Scientist: The target is a DUF2384 domain-containing protein from Georgenia.

Target sequence: MAVSERWKALIGPFYTSVDLEWWLGLSEQRIRRRVRAGELLAVRDRSGEAHFPVWQFHPDGRVIEGLSDVWRALGERSAVEKARWMRRSRPDLGGRCPVEALAHAHPADVRTIVAMAAADEVTWAQ

Starting binder: MSEKEFKKKKYKAYVELQDYALYLRDQRNSPNPDKKEAERKYKELLKYVYDKDLQKDPEFRKYAKRFKKFHEKLLEEIDKK

Colleague: All the structures and binding effects here are predicted by computation, not measured in a laboratory.

Scientist: Is Y14M, in the binder's first helix, likely to strengthen binding?

Colleague: No, it is probably neutral. The starting binder has no reliably placed complex, so the contacts of its Tyr14 are unknown. The flexible, nonpolar Met14 rests against the target's Pro59 and Asp60, but brings no overall gain, and the start remains the running best.

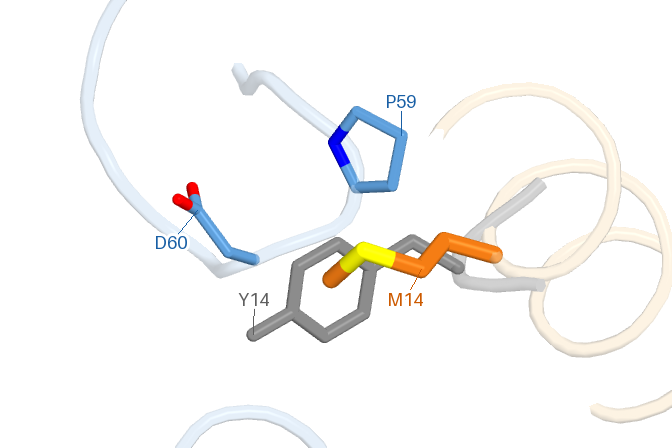
Y14M near the target's Pro59 and Asp60, with the old side chain gray, the new one orange and target residues blue. The close-ups each come from a single predicted structure, whose polar contacts are dashed; the text goes by what most predictions agree on, which may be fewer bonds.

Scientist: Does the L17I variant bind more tightly than the running best?

Colleague: No, predicted binding is essentially unchanged. Ile17, in the first helix, only grazes the target's Trp23, so moving the branch of this nonpolar side chain may matter little. Leu17 stays.

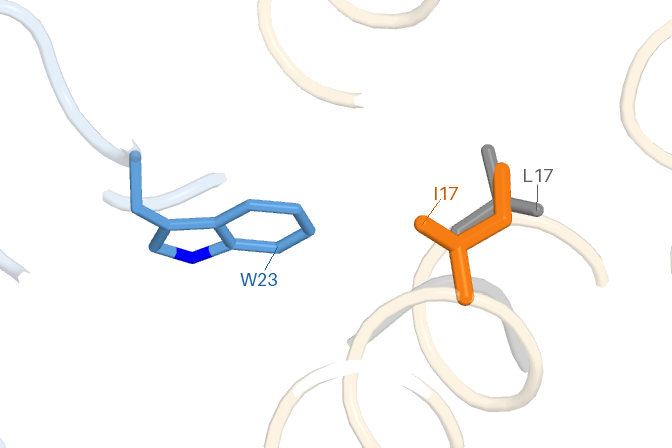
L17I beside the target's Trp23.

Scientist: Does F70L, in the third helix, improve complementarity with the target?

Colleague: No, modelled binding worsens, and Phe70 stays. Leucine is hydrophobic but lacks the broad, flat ring. Neither version settles into a dependable pose, so I can't tie the loss to a contact.

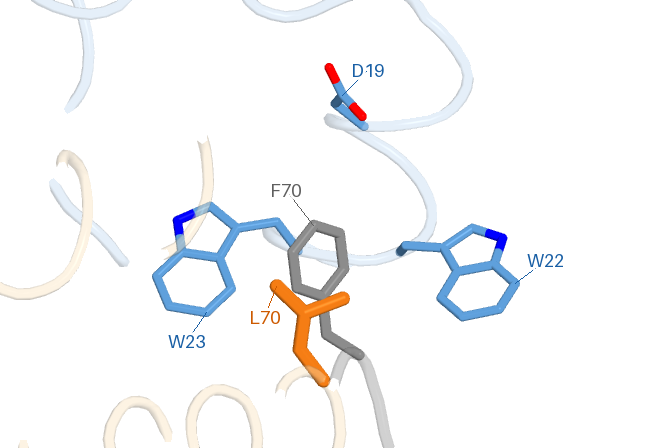
F70L with the target's Asp19, Trp22 and Trp23.

Scientist: Is the L22F variant a weaker or stronger partner?

Colleague: Weaker, the prediction suggests. A bulkier, more rigid side chain may fit poorly at this point on the binder's first helix, though its placement on the target is too uncertain to tell. Leu22 is kept.

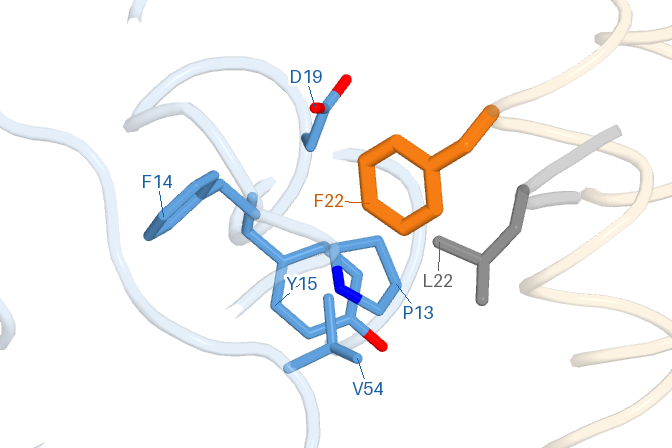
L22F among the target's Pro13, Phe14, Tyr15, Asp19 and Val54.

Scientist: Explain what Q18W/Y63F does to binding.

Colleague: It is predicted to impair binding and is set aside. The first helix trades a polar amide for a large indole, and the third loses a hydroxyl. With simultaneous changes and no trustworthy pose, I can't divide the blame.

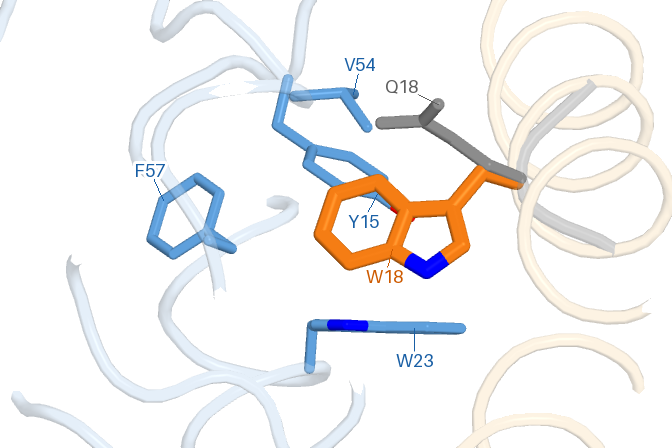
Q18W near the target's Tyr15, Trp23, Val54 and Phe57, with the old binder laid onto the new pose.

Scientist: Is binding worse or better with Y63F alone?

Colleague: Worse, as computed, so Tyr63 stays. The binding geometry is still unresolved, but only the hydroxyl is removed, which suggests that this hydrogen-bonding group is useful.

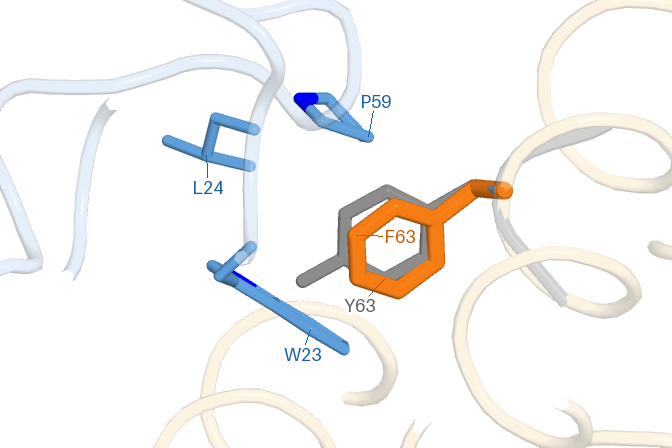
Y63F near the target's Trp23, Leu24 and Pro59, with the old binder laid onto the new pose.

Scientist: Is Q18M/K68L likely to strengthen binding?

Colleague: No, it probably weakens it. Both changes make polar binder positions hydrophobic, in the first and third helices respectively. No reliable contacts emerge to explain the result, and neither change is kept.

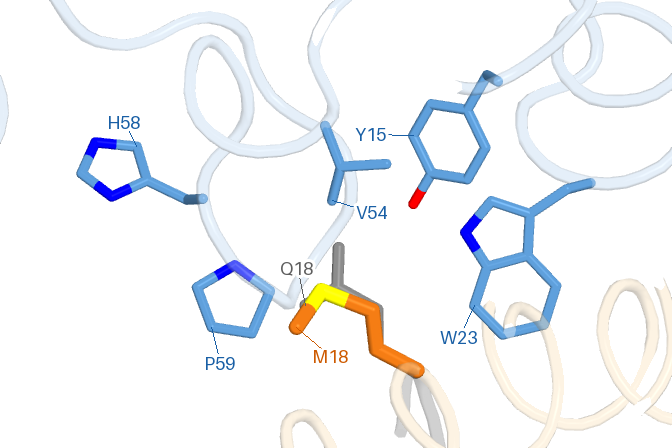
Q18M with the target's Tyr15, Trp23, Val54, His58 and Pro59.

Scientist: Does the V15G/Q18D variant bind more tightly than the running best?

Colleague: No, binding is predicted to be weaker. Glycine can loosen the binder's first helix, while aspartate is shorter than glutamine and charged. Either might hurt, but the pose is too doubtful to say. The start remains the running best.

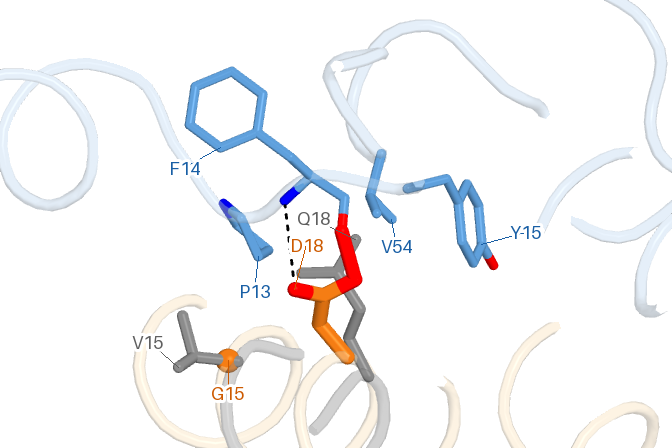
V15G/Q18D near the target's Pro13, Phe14, Tyr15 and Val54, with the old binder laid onto the new pose.

Scientist: Does R25K, in the first helix, improve complementarity?

Colleague: Yes, modelled binding improves. Where Arg25 gives no dependable pose, Lys25 forms a salt bridge with the target's Asp19, hydrogen-bonds to the backbone of its Phe14, and lies against its Tyr15 and Asp19. Both side chains are positive, so I infer that lysine's compact tip fits between these groups better than arginine's wide one. This becomes the running best.

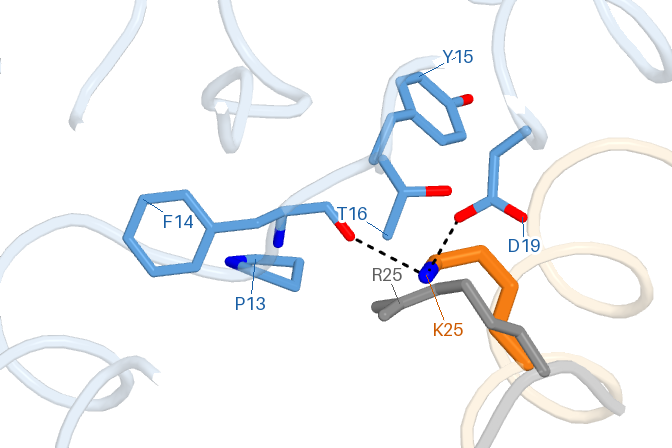
R25K with the target's Pro13, Phe14, Tyr15, Thr16 and Asp19.

Scientist: Is the K25R/E39R variant a weaker or stronger partner?

Colleague: Weaker, it appears from the prediction. Lys25 and its contacts are gone, and the pose becomes uncertain again. The binder's Glu39, in the second helix, has no consistent target contact to lose. That points toward the return of Arg25, although the charge reversal could contribute. The running best stands.

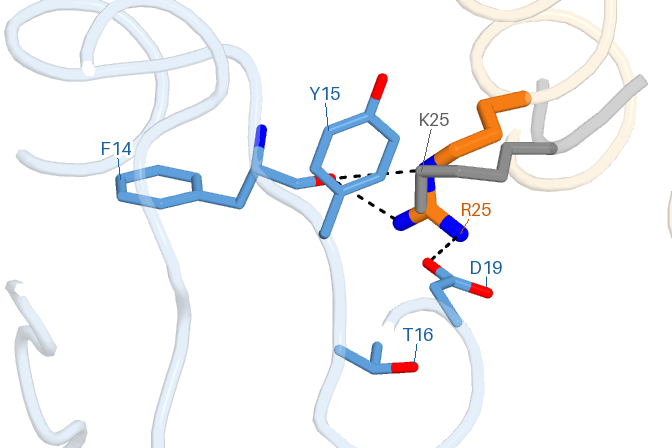
K25R with the target's Phe14, Tyr15, Thr16 and Asp19.

Scientist: Explain what L74W/E77R does to binding.

Colleague: It impairs predicted binding, so both changes are dropped. Leu74 and Glu77, in the third helix, lie against the target's Trp22, whereas neither replacement keeps steady contact with the target. The binder's Phe70 also loses touch with Trp22. The larger side chains may keep this helix from seating against the indole.

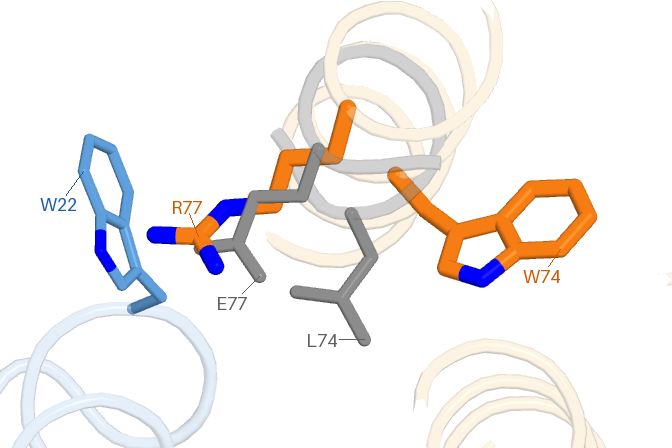
L74W/E77R beside the target's Trp22.

Scientist: Is binding worse or better with F67A/F70H?

Colleague: Neither; it is computed to be about the same. In the third helix, Ala67 still touches the target's Trp23, as Phe67 does. His70 retains Phe70's packing against the target's Asp19, Trp22 and Trp23, and adds a hydrogen bond to Asp19.

Elsewhere, the binder's Leu22 gains contact with the target's Pro13, and its Lys69 with Trp22. But its Gln18 leaves the target's Pro59, and its Lys25 loses the Phe14 backbone bond and Tyr15 packing. Gains and losses may cancel, and the R25K variant remains the running best.

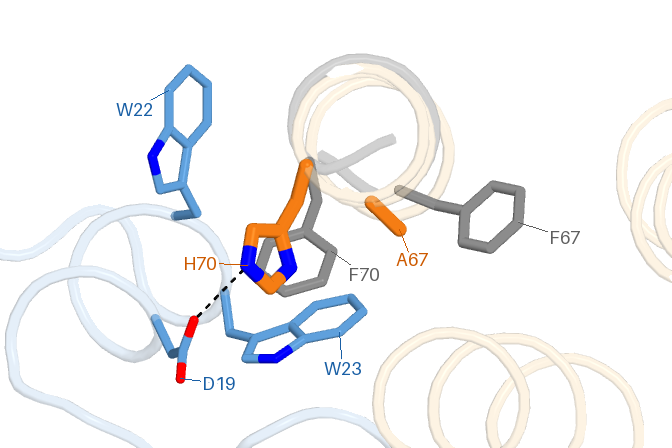
F67A/F70H with the target's Asp19, Trp22 and Trp23.

Scientist: Is Y11E, in the first helix, likely to strengthen binding?

Colleague: Yes, likely, and it joins R25K in the running best. Tyr11 rests on the target's Pro59, while Glu11 hardly reaches it, so the contacts don't explain the gain. Glutamate might favor the helix or offset the binder's nearby lysines, but that is conjecture.

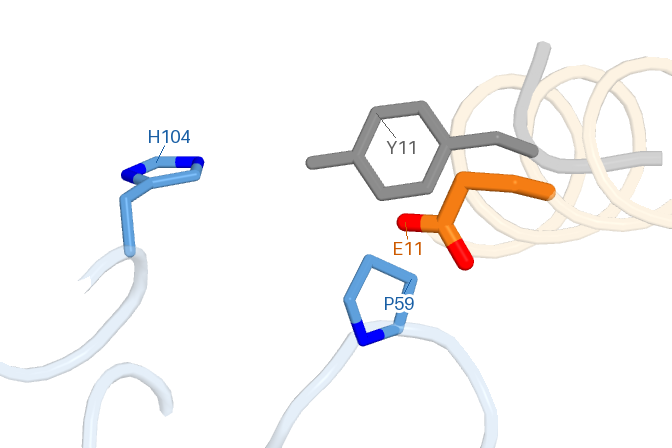
Y11E with the target's Pro59 and His104.

Scientist: Does the Y63F/K73M variant bind more tightly than the running best?

Colleague: No, modelled binding is weaker, and neither change is kept. In the third helix, Met73 lies against the target's Trp22 just as Lys73 does. Phe63 preserves packing with the target's Trp23 and Asp60, but cannot make Tyr63's hydrogen bond to the Pro59 backbone. Since Y63F also fares worse alone, the missing hydroxyl is the likelier cause.

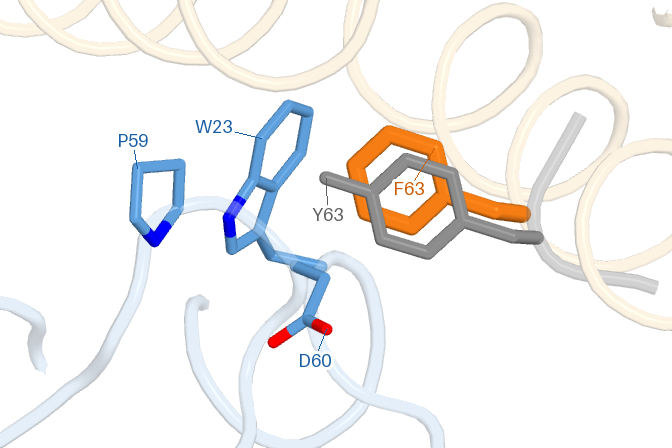
Y63F with the target's Trp23, Pro59 and Asp60.

Scientist: Does S2T/F67N improve complementarity?

Colleague: Yes, predicted binding improves, and both changes carry forward. Binder position 2, in a loop, has no lasting target contact as serine or threonine. Asn67 hydrogen-bonds to the target's Trp23, where Phe67 only packs. The binder's Tyr63 also switches from packing to hydrogen bonding with Trp23, and its Ala21 loses contact there. Tryptophan offers polar groups as well as a ring, so polar partners plausibly suit it, though F67N is not tested alone.

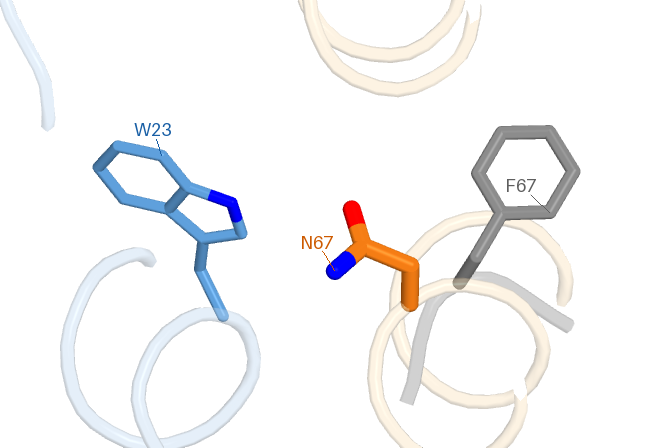
F67N beside the target's Trp23.

Scientist: Is the L74G variant a weaker or stronger partner?

Colleague: Much weaker, by prediction, so Leu74 stays. In the running best it only brushes the target's Asp19, yet with Gly74 the complex has no reliable pose. So little contact can't explain so large a loss. Leucine may support the third helix and the binder's own packing, which glycine would undermine.

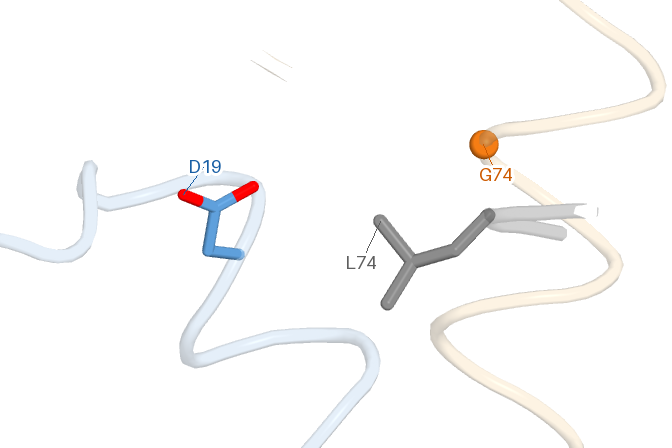
L74G near the target's Asp19.

Scientist: Explain what K73F/E77Q does to binding.

Colleague: It is predicted to enhance binding and becomes the running best. Lys73 touches the target's Trp22, while Phe73 covers both Trp22 and Val18, a hydrophobic patch that should suit an aromatic ring. Neither Glu77 nor Gln77 has steady target contact here.

The binder's Phe70 also gains packing with the target's Tyr15, although its Arg28 loses a salt bridge to Asp19 and its Arg66 stops packing against Trp23. The broader nonpolar contact may outweigh those losses, but the two changes can't be credited separately.

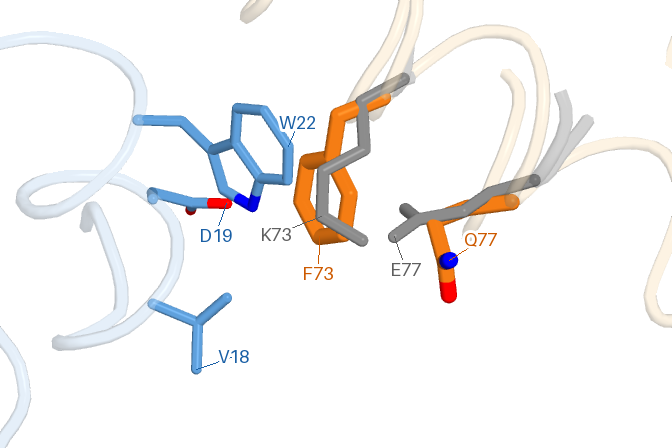
K73F/E77Q with the target's Val18, Asp19 and Trp22.

Scientist: Is binding worse or better with F70H alone?

Colleague: Worse, as modelled, so Phe70 stays. His70 hydrogen-bonds to the target's Asp19 and still packs against Asp19, Trp22 and Trp23, and the binder's Arg66 gains contact with both tryptophans. However, position 70 no longer reaches the target's Tyr15. That may explain the difference from the neutral F67A/F70H variant, where Phe70 has no such contact to lose, though the accompanying change clouds the comparison.

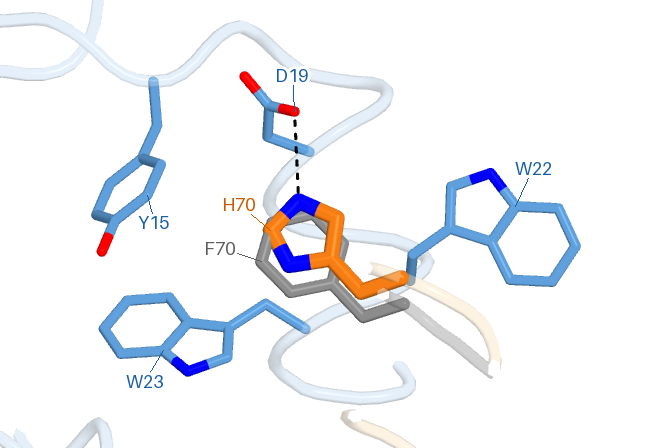
F70H with the target's Tyr15, Asp19, Trp22 and Trp23.

Scientist: Which design is best overall?

Colleague: The one carrying S2T/Y11E/R25K/F67N/K73F/E77Q. It has a confidently modelled interface and is predicted to bind far better than the start.

Its sequence is: MTEKEFKKKKEKAYVELQDYALYLKDQRNSPNPDKKEAERKYKELLKYVYDKDLQKDPEFRKYAKRNKKFHEFLLEQIDKK

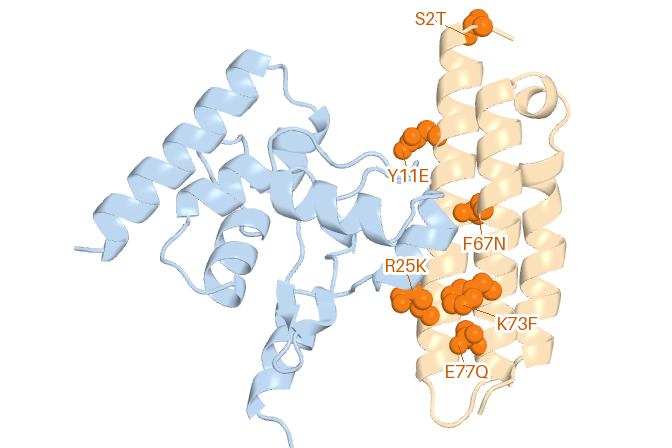
The final complex, with the target pale blue, the binder pale orange and side chains that differ from the start as orange spheres.

Scientist: What does this target want from a binder?

Colleague: The predictions favor nonpolar packing bordered by well-placed polar groups. On the binder's third helix, they favor aromatic rings: Phe70 against the target's Tyr15, Asp19, Trp22 and Trp23, and Phe73 over its Val18 and Trp22. The binder's Tyr63 needs its hydroxyl, which bonds to the target's Trp23 and Pro59 backbone. Nearby, the binder's Lys69 lies along Trp22, and its Arg66 bonds to the Trp23 backbone and touches Leu24.

On the first helix, they favor lysine at position 25, pairing with the target's Asp19 and Phe14 backbone. The binder's Leu22 fits against the target's Tyr15 and Val54, its Gln18 hydrogen-bonds to Tyr15, and its Tyr14 and Val15 rest on Pro59. Small or polar residues appear acceptable at binder position 67, and glutamate is preferred over tyrosine at 11.

In the binder, the predictions argue against arginine at 25, phenylalanine at 22 or 63, leucine or histidine at 70, and especially glycine at 74. Every variant replacing Gln18 or Leu74 is also predicted to bind worse, though Gln18 is only ever changed alongside another residue.